Scientist: How does a small helical protein grip a surface that mixes charged side chains, exposed backbone and scattered nonpolar patches? Our target is a type I secretion C-terminal target domain-containing protein from Cyanophyceae.

Target: MTVSTNSTTLTLIGSNDRDTLIGTSGHDIIIGGLGGDTLTGGAGFDQFVYESFSDRTDKITDFNPDEDMVVLTDVFAEIGYQGIDPIADGYLQFVQTGSDARVQIDPDGVDGFHAFRTMAILENVTIESLSVGSNVIV

Starting minibinder, 87 residues: QLKTLREAVAEIRRRQQDVIEKNPDPERATVILALLEEVADVLFGDKDDEDELESVLESYGASESMIAEARPLYEELLALVREVKAQ

Co-folded model of the target and the binder:
């Protein structure tokens, strides 16, 4: 049966390889690291934290838009973005592929020389449920 | 030289937008987007051009037949990237 530590915040940190990280029923902080990881937050209010633009591309299997967050603060600091509306500024977009949502970053914006890269694929999430400042933190 | 880089980026962006607008089936969309992002990674020095496309696409659940279908396009785009990076 389930023994829950659901009030406890755990931090799970992956290696530089493809990892499978599975959180608890508590409020977890999940940092996949380098490599395309498979991340499962479990129940609770979970944070999927990206420390670098190089920490792509992860699959998040159970992202709950009402509870969980994708945290991109360090990525936007790394790429030098200092604006307030990264979607309007052409640095961030959400793309729907079937039932899944892709969180994508263009590291120097649409006026630059890069192309969008997928940081995370949120399985069974509609892009309309994603909002900067709510469940996507820049 | 900059013009050639700009043309390569424009082609990658055009194909990305094409997937978004045409909204193909999820497997095909996944394969095309992953392929384009691998090409972009090579273009910008994030990966070597010896990366294992099969391994990347398998991690997204692509079938063997879809991977085989993607290989010629990937090699075509990598050839363009190699031209951009040559002196």
């Amino acid at each position: 049966m389930t023994v829950s530590t659901n009030s406890t915040t755990l931090t799970l940190i992956g290696s530089n390889d493809r990892d499978t990280l599975i959180g608890t029923s508590g409020h977890d902080i999940i940092i996949g690291g380098l490599g395309g990881d498979t991340l499962t937050g479990g129940a609770g209010f979970d944070q999927f934290v990206y420390e670098s633009f190089s920490d792509r591309t992860d699959k998040i299997t159970d992202f709950n838009p009402d509870e969980d967050m994708v945290v991109l603060t360090d990525v936007f600091a790394e790429i030098g973005y200092q604006g307030i509306d990264p979607i309007a500024d052409g640095y961030l977009q959400f793309v729907q592929t079937g039932s899944d949502a892709r969180v994508q970053i263009d590291p120097d914006g649409v006026d630059g020389f890069h192309a969008f890269r997928t940081m995370a694929i949120l399985e069974n999430v509609t892009i309309e449920s994603l909002s900067v400042g709510s469940n996507v933190i820049v | 030289q900059l013009k050639t880089l700009r043309e390569a980026v424009a082609e990658i962006r055009r194909r990305q937008q094409d997937v978004i607008e045409k909204n193909p089936d999820p497997e095909r969309a996944t394969v095309i987007l992953a392929l384009l992002e691998e090409v972009a990674d090579v273009l910008f020095g994030d990966k070597d051009d010896e990366d294992e496309l099969e391994s990347v696409l398998e991690s997204y659940g692509a079938s063997e037949s879809m991977i085989a279908e993607a290989r010629p396009l990937y090699e075509e785009l990598l050839a363009l990237v190699r031209e951009v990076k040559a002196q």

Colleague: It has to match each feature with suitable chemistry. Every structure and binding outcome here is a computed prediction, not a measurement.

Scientist: I'm worried that changing the binder's Arg13 to Leu and Pro26 to Ala might wreck binding. Should I be?

Colleague: Yes, predicted binding falls sharply, with no reliable pose. Arg13, on the first helix, forms a salt bridge with target Asp106 and hydrogen bonds to nearby loop backbone, which leucine's side chain cannot do. Pro26 rests on target Gly98, and either change could contribute.

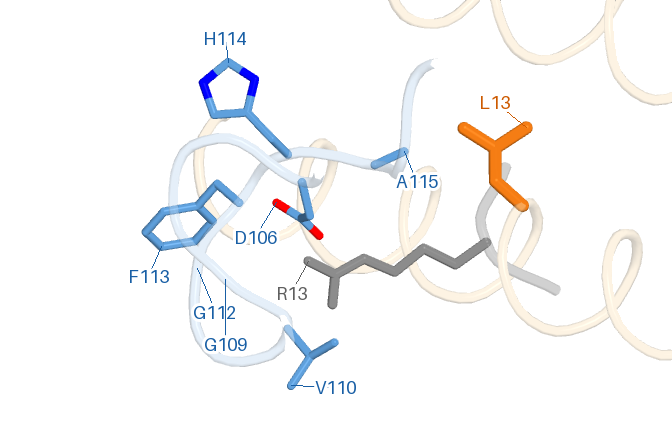
Arg13 to Leu, laid onto the earlier pose near target Asp106 and Val110, with the old side chain gray, the new one orange and target residues blue. In every panel, a dashed line is a polar contact in that particular model; the discussion ignores those that don't recur across predictions.

Scientist: What happens with Asp41 to Asn and Val56 to Glu?

Colleague: Binding likely goes up, making this the current lead. On the second helix, Asn41 trades salt bridges with target Arg56 and Arg117 for hydrogen bonds. Glu56, on the third, only grazes target Arg18 and Thr57, though its charge may suit that arginine. Binder Arg13 and Asp46 also gain backbone hydrogen bonds, so credit is hard to assign.

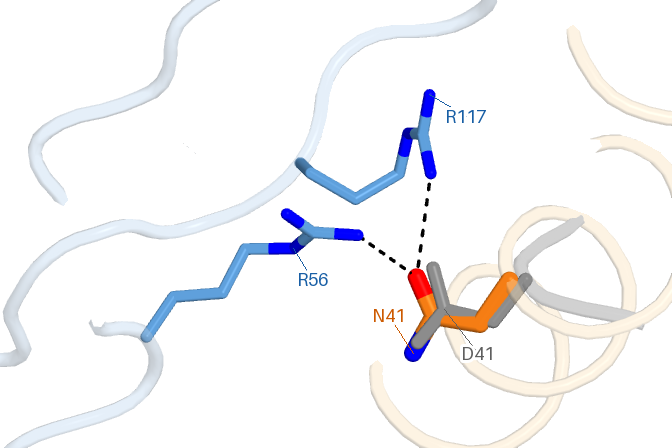
Asp41 to Asn, with target Arg56 and Arg117.

Scientist: Does a variant with Pro26 to Val, Thr30 to Ala and Glu56 to Lys bind more tightly or more loosely?

Colleague: Far more loosely, by prediction, and its placement is uncertain. Thr30 only brushes target Arg102 in the current lead. Losing the rigid proline, or putting a positive charge near target Arg18, might be responsible.

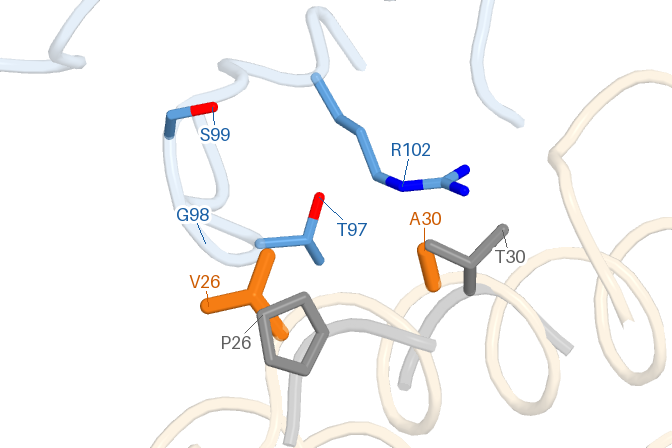
Pro26 to Val and Thr30 to Ala, laid onto the earlier pose near target Gly98 and Arg102.

Scientist: Would Asn41 to Asp, Phe44 to Asn and Ser59 to Trp hurt?

Colleague: No, they should help, and this becomes the current lead. Asp41 restores its salt bridges. Like phenylalanine, Asn44 lies against target His114, but it adds hydrogen bonds to target Arg117 and the Phe113 backbone. Trp59 gives up serine's hydrogen bond to target Arg18 and spreads its ring over target Arg18, Gly36 and Lys59. Any of the three may contribute.

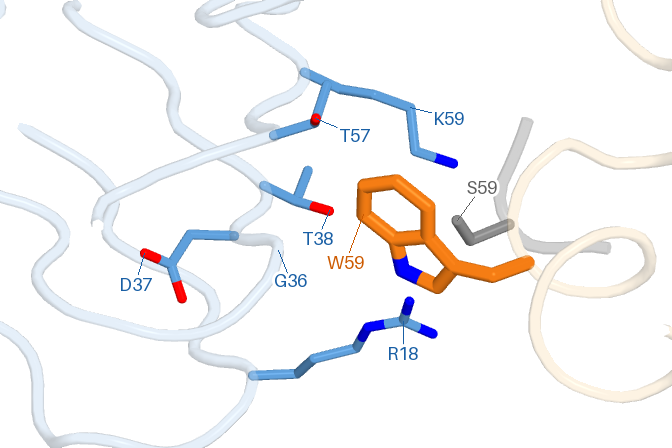
Ser59 to Trp, with target Arg18, Gly36 and Lys59.

Scientist: Should I worry about Arg13 to Lys, Ile20 to Val and Glu37 to Asp?

Colleague: Yes, binding is predicted to worsen. Lys13 still pairs with target Asp106 but makes fewer backbone hydrogen bonds. Val20 stays on target Val95, while Asp37 keeps its hydrogen bonds to target Thr118 but packs less against it. Shorter reach may be the common problem.

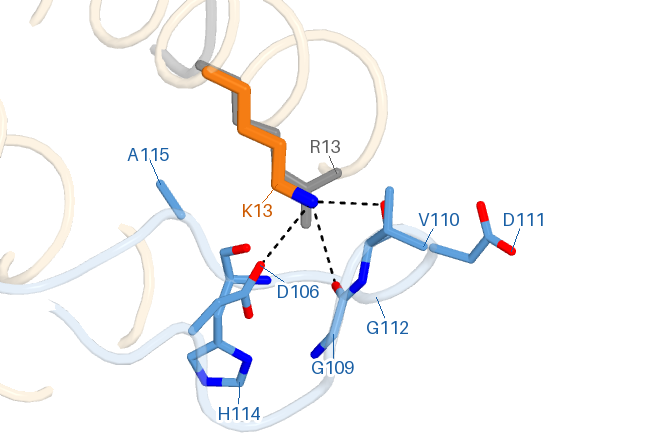
Arg13 to Lys, with target Asp106, Val110 and His114.

Scientist: What do Arg6 to Lys and Arg13 to Phe do?

Colleague: Binding likely drops steeply. Lys6 stays on target Phe113 and adds a hydrogen bond to the target's Asp111 backbone. Phe13 packs against target Val110 and Phe116, which probably cannot repay the lost salt bridge and hydrogen bonds.

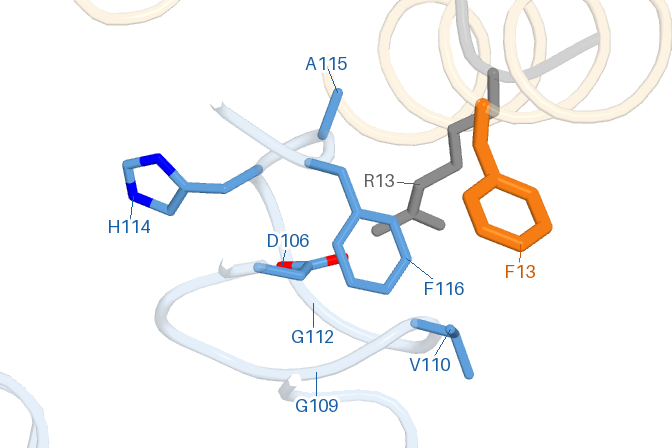
Arg13 to Phe, with target Asp106, Val110 and Phe116.

Scientist: Tighter or looser with Arg13 to Asn, Asn23 to His and Glu37 to Lys?

Colleague: Much looser is the prediction, without a trustworthy pose. Asn13 is short and uncharged, and Lys37 would bring positive charge beside target Arg117; both are plausible causes. Asn23 has only slight contact with target Gln96 to lose.

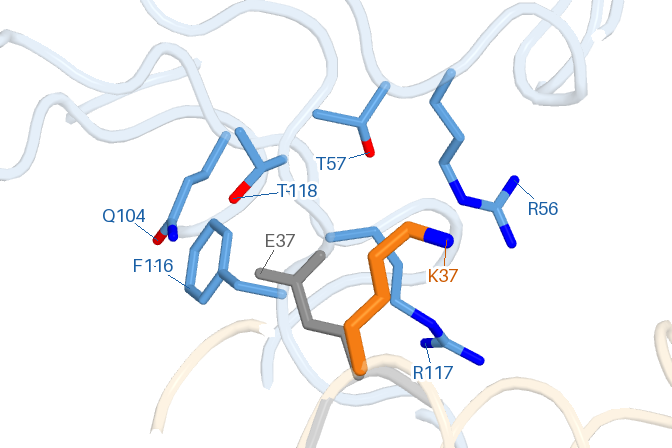
Glu37 to Lys, laid onto the earlier pose near target Arg117 and Thr118.

Scientist: Would Arg13 to Lys with Asp46 to Gln hurt?

Colleague: Yes, they're predicted to hurt badly. This time Lys13 keeps arginine's polar contacts, so suspicion falls on the binder's loop. There Asp46 bridges target Arg56 and Arg117, whereas neutral Gln46 just leans on target Phe53. Binder Ala40 and Asn44 also let go of that Arg117.

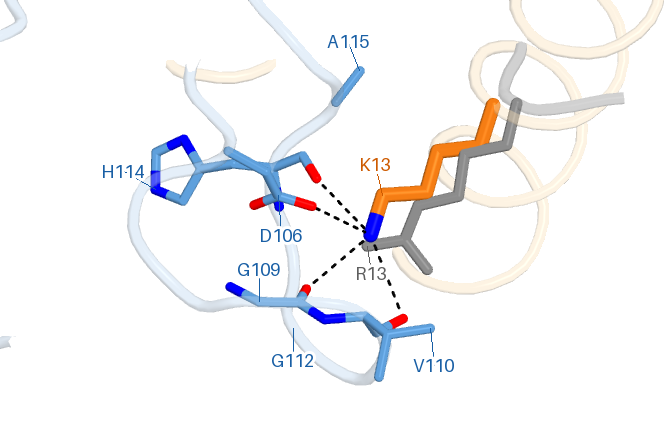
Arg13 to Lys, with target Asp106, Gly109, Val110 and His114.

Scientist: Is Val9 to Tyr with Asp46 to Gln cause for concern?

Colleague: Yes, expect far weaker binding. Gln46 manages a hydrogen bond to target Arg56, but the salt bridges are gone again. Tyr9 touches target Phe113 and His114 as valine does, yet its bulk may displace the helix, since binder Ile12 and Arg13 lose contacts.

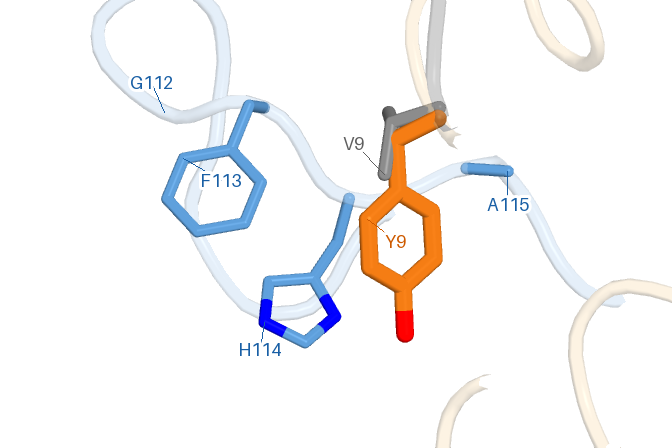
Val9 to Tyr, with target Phe113 and His114.

Scientist: What happens with Arg13 to Met and Asn44 to Ser?

Colleague: Binding likely goes far down. Met13 lies against target Val110, Ala115 and Phe116 without polar bonds. Ser44 still reaches target Arg117, but not Phe113 or His114. Both changes probably loosen the hold on that loop.

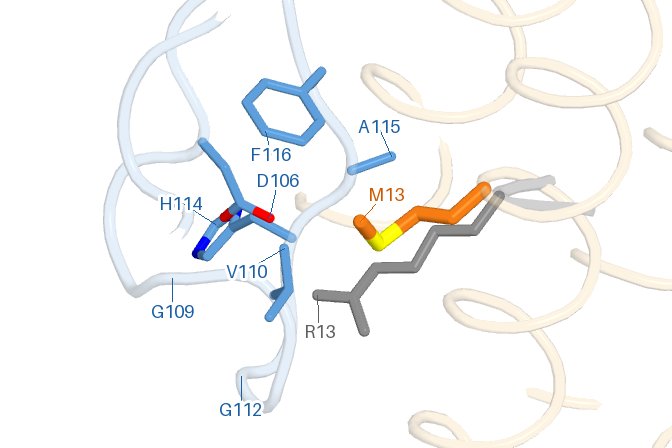
Arg13 to Met, with target Val110, Ala115 and Phe116.

Scientist: How does Arg6 to Tyr, Ile12 to Leu and Ile20 to Val compare with the current lead?

Colleague: It's predicted to bind more loosely. Tyr6 and Val20 keep their target partners, Phe113 and Val95. Leu12, branched differently, scarcely reaches target Ala115, so poorer packing may be the cost.

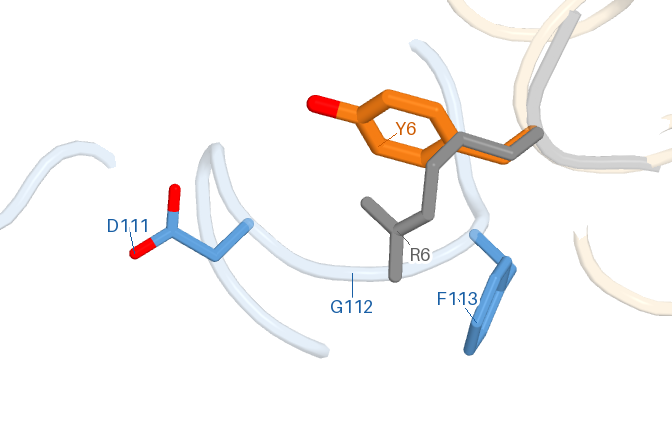
Arg6 to Tyr, with target Phe113.

Scientist: Would Arg6 to Met and Asn44 to Leu hurt?

Colleague: Yes, severely, in the prediction. Met6 still covers target Phe113. Leu44 keeps the packing on target His114 but cannot make asparagine's hydrogen bonds, the likelier loss. Binder Ile12 also slips off target Ala115.

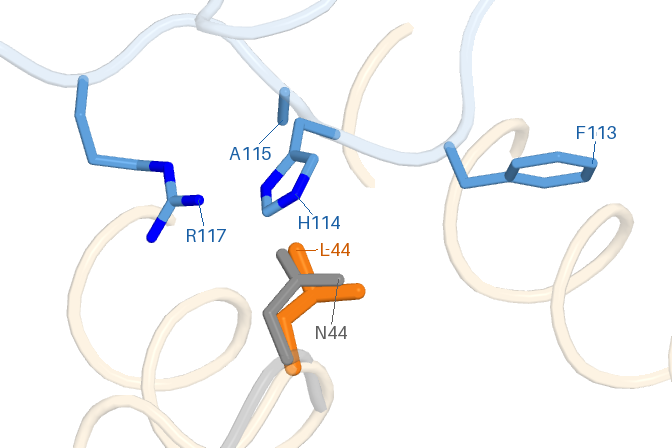
Asn44 to Leu, with target Phe113, His114 and Arg117.

Scientist: Might Leu5 to Ser and Tyr60 to Asp wreck binding?

Colleague: Yes, a large loss is predicted. Leu5 packs on target Phe113, and Tyr60 on target Ile121. Ser5 finds no lasting contact and Asp60 merely skims target Arg18, suggesting that small polar groups leave those nonpolar patches uncovered.

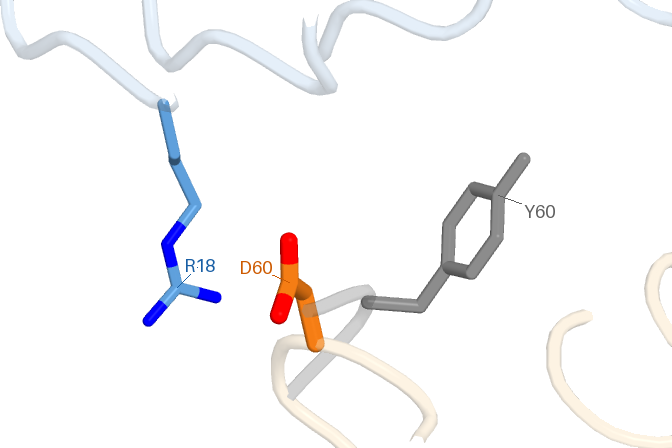
Tyr60 to Asp, with the old binder laid onto the new pose near target Arg18.

Scientist: What about Ile20 to Phe and Glu37 to Asp?

Colleague: Binding likely falls a long way. Phe20 stays on target Val95, and Asp37 even gains salt bridges to target Arg102 and Arg117. Binder Ala40 loses that Arg117, and Arg13 leaves target Ala115, but the contacts don't explain so large a drop.

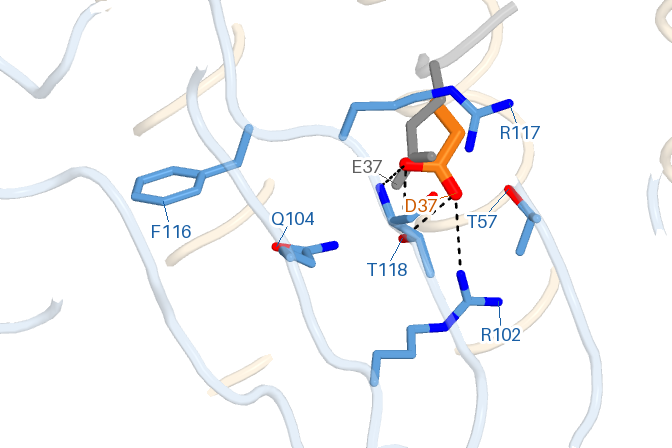
Glu37 to Asp, with target Arg102, Arg117 and Thr118.

Scientist: Tighter or looser with Arg6 to Thr, Arg13 to Glu and Asn44 to Asp?

Colleague: Looser, by prediction. Thr6 hardly reaches target Phe113, and Glu13 sets negative charge against target Asp106. Asp44 forms a salt bridge with target Arg117, which may explain why the loss is milder than with uncharged residues at binder position 13.

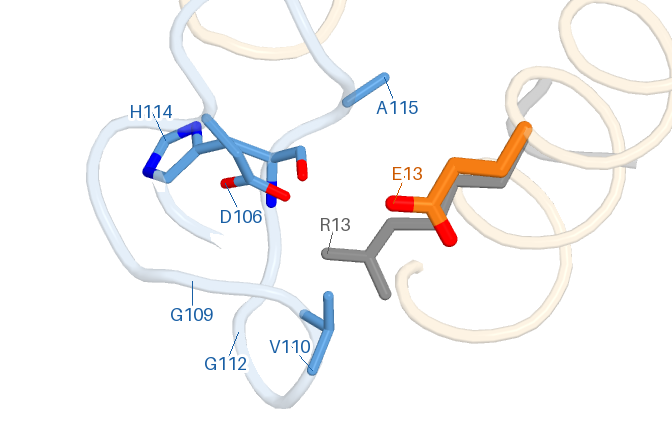
Arg13 to Glu, with target Asp106 and Ala115.

Scientist: Would Leu5 to Glu, Arg13 to Val and Trp59 to Gly hurt?

Colleague: Yes, they're expected to hurt greatly. Glu5 leaves target Phe113, Val13 retains only target Ala115, and Gly59 has no ring to lay across target Arg18 and Lys59. New contacts around target Thr97, Gly98 and Arg102 apparently don't compensate.

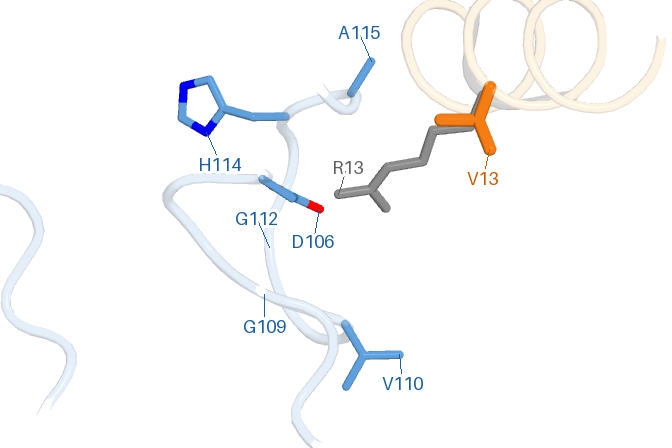
Arg13 to Val, with target Asp106, Val110 and Ala115.

Scientist: Should I worry about Val9 to Ile and Ile12 to Val?

Colleague: Yes, predicted binding is far worse. Ile9 keeps target Phe113 and His114, while the shorter Val12 nearly loses target Ala115. That hints at a close fit, though the contacts hardly account for the size of the loss.

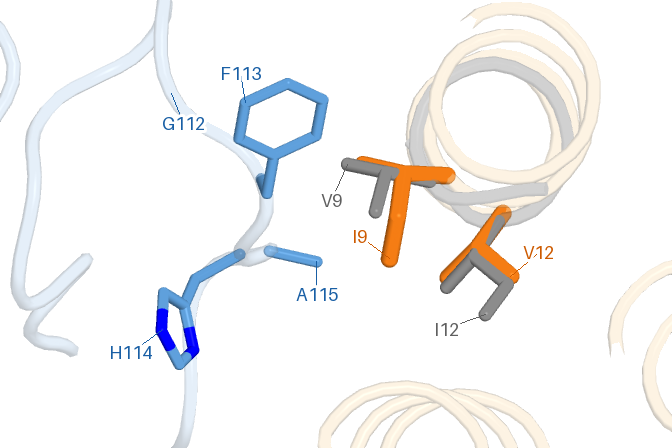
Val9 to Ile and Ile12 to Val, with target Phe113, His114 and Ala115.

Scientist: Which design is best overall?

Colleague: The one carrying Phe44 to Asn, Val56 to Glu and Ser59 to Trp, with Asp41 restored. It is predicted to bind far better than the start, and in its confidently modeled interface Glu56 forms a salt bridge with target Arg18.

Final design: QLKTLREAVAEIRRRQQDVIEKNPDPERATVILALLEEVADVLNGDKDDEDELESELEWYGASESMIAEARPLYEELLALVREVKAQ

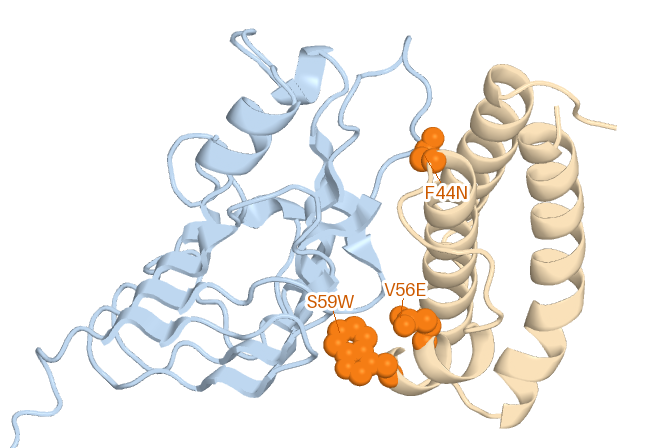
The final complex, with the target pale blue, the binder pale orange and side chains that differ from the start as orange spheres.

Scientist: So what does this target want from a binder?

Colleague: The predictions favor arginine at binder position 13, pairing with target Asp106 and the neighboring loop backbone. They favor acidic Asp46 facing target Arg56 and Arg117, alongside Asp41, although asparagine appears tolerated at 41. Glu37 and Asn44 supply hydrogen bonds to target Thr118, Arg117 and the Phe113 backbone.

Around these, they favor closely fitted packing: binder Leu5, Val9 and Ile12 along target Phe113 to Ala115, Ile20 on target Val95, Pro26 on target Gly98, Trp59 and Glu56 by target Arg18, and Tyr60 on target Ile121.

They argue against replacing Arg13, neutralizing Asp46, placing lysine near the target's arginines, or resizing the packing residues. Because every variant combines changes, each single-position preference remains an inference.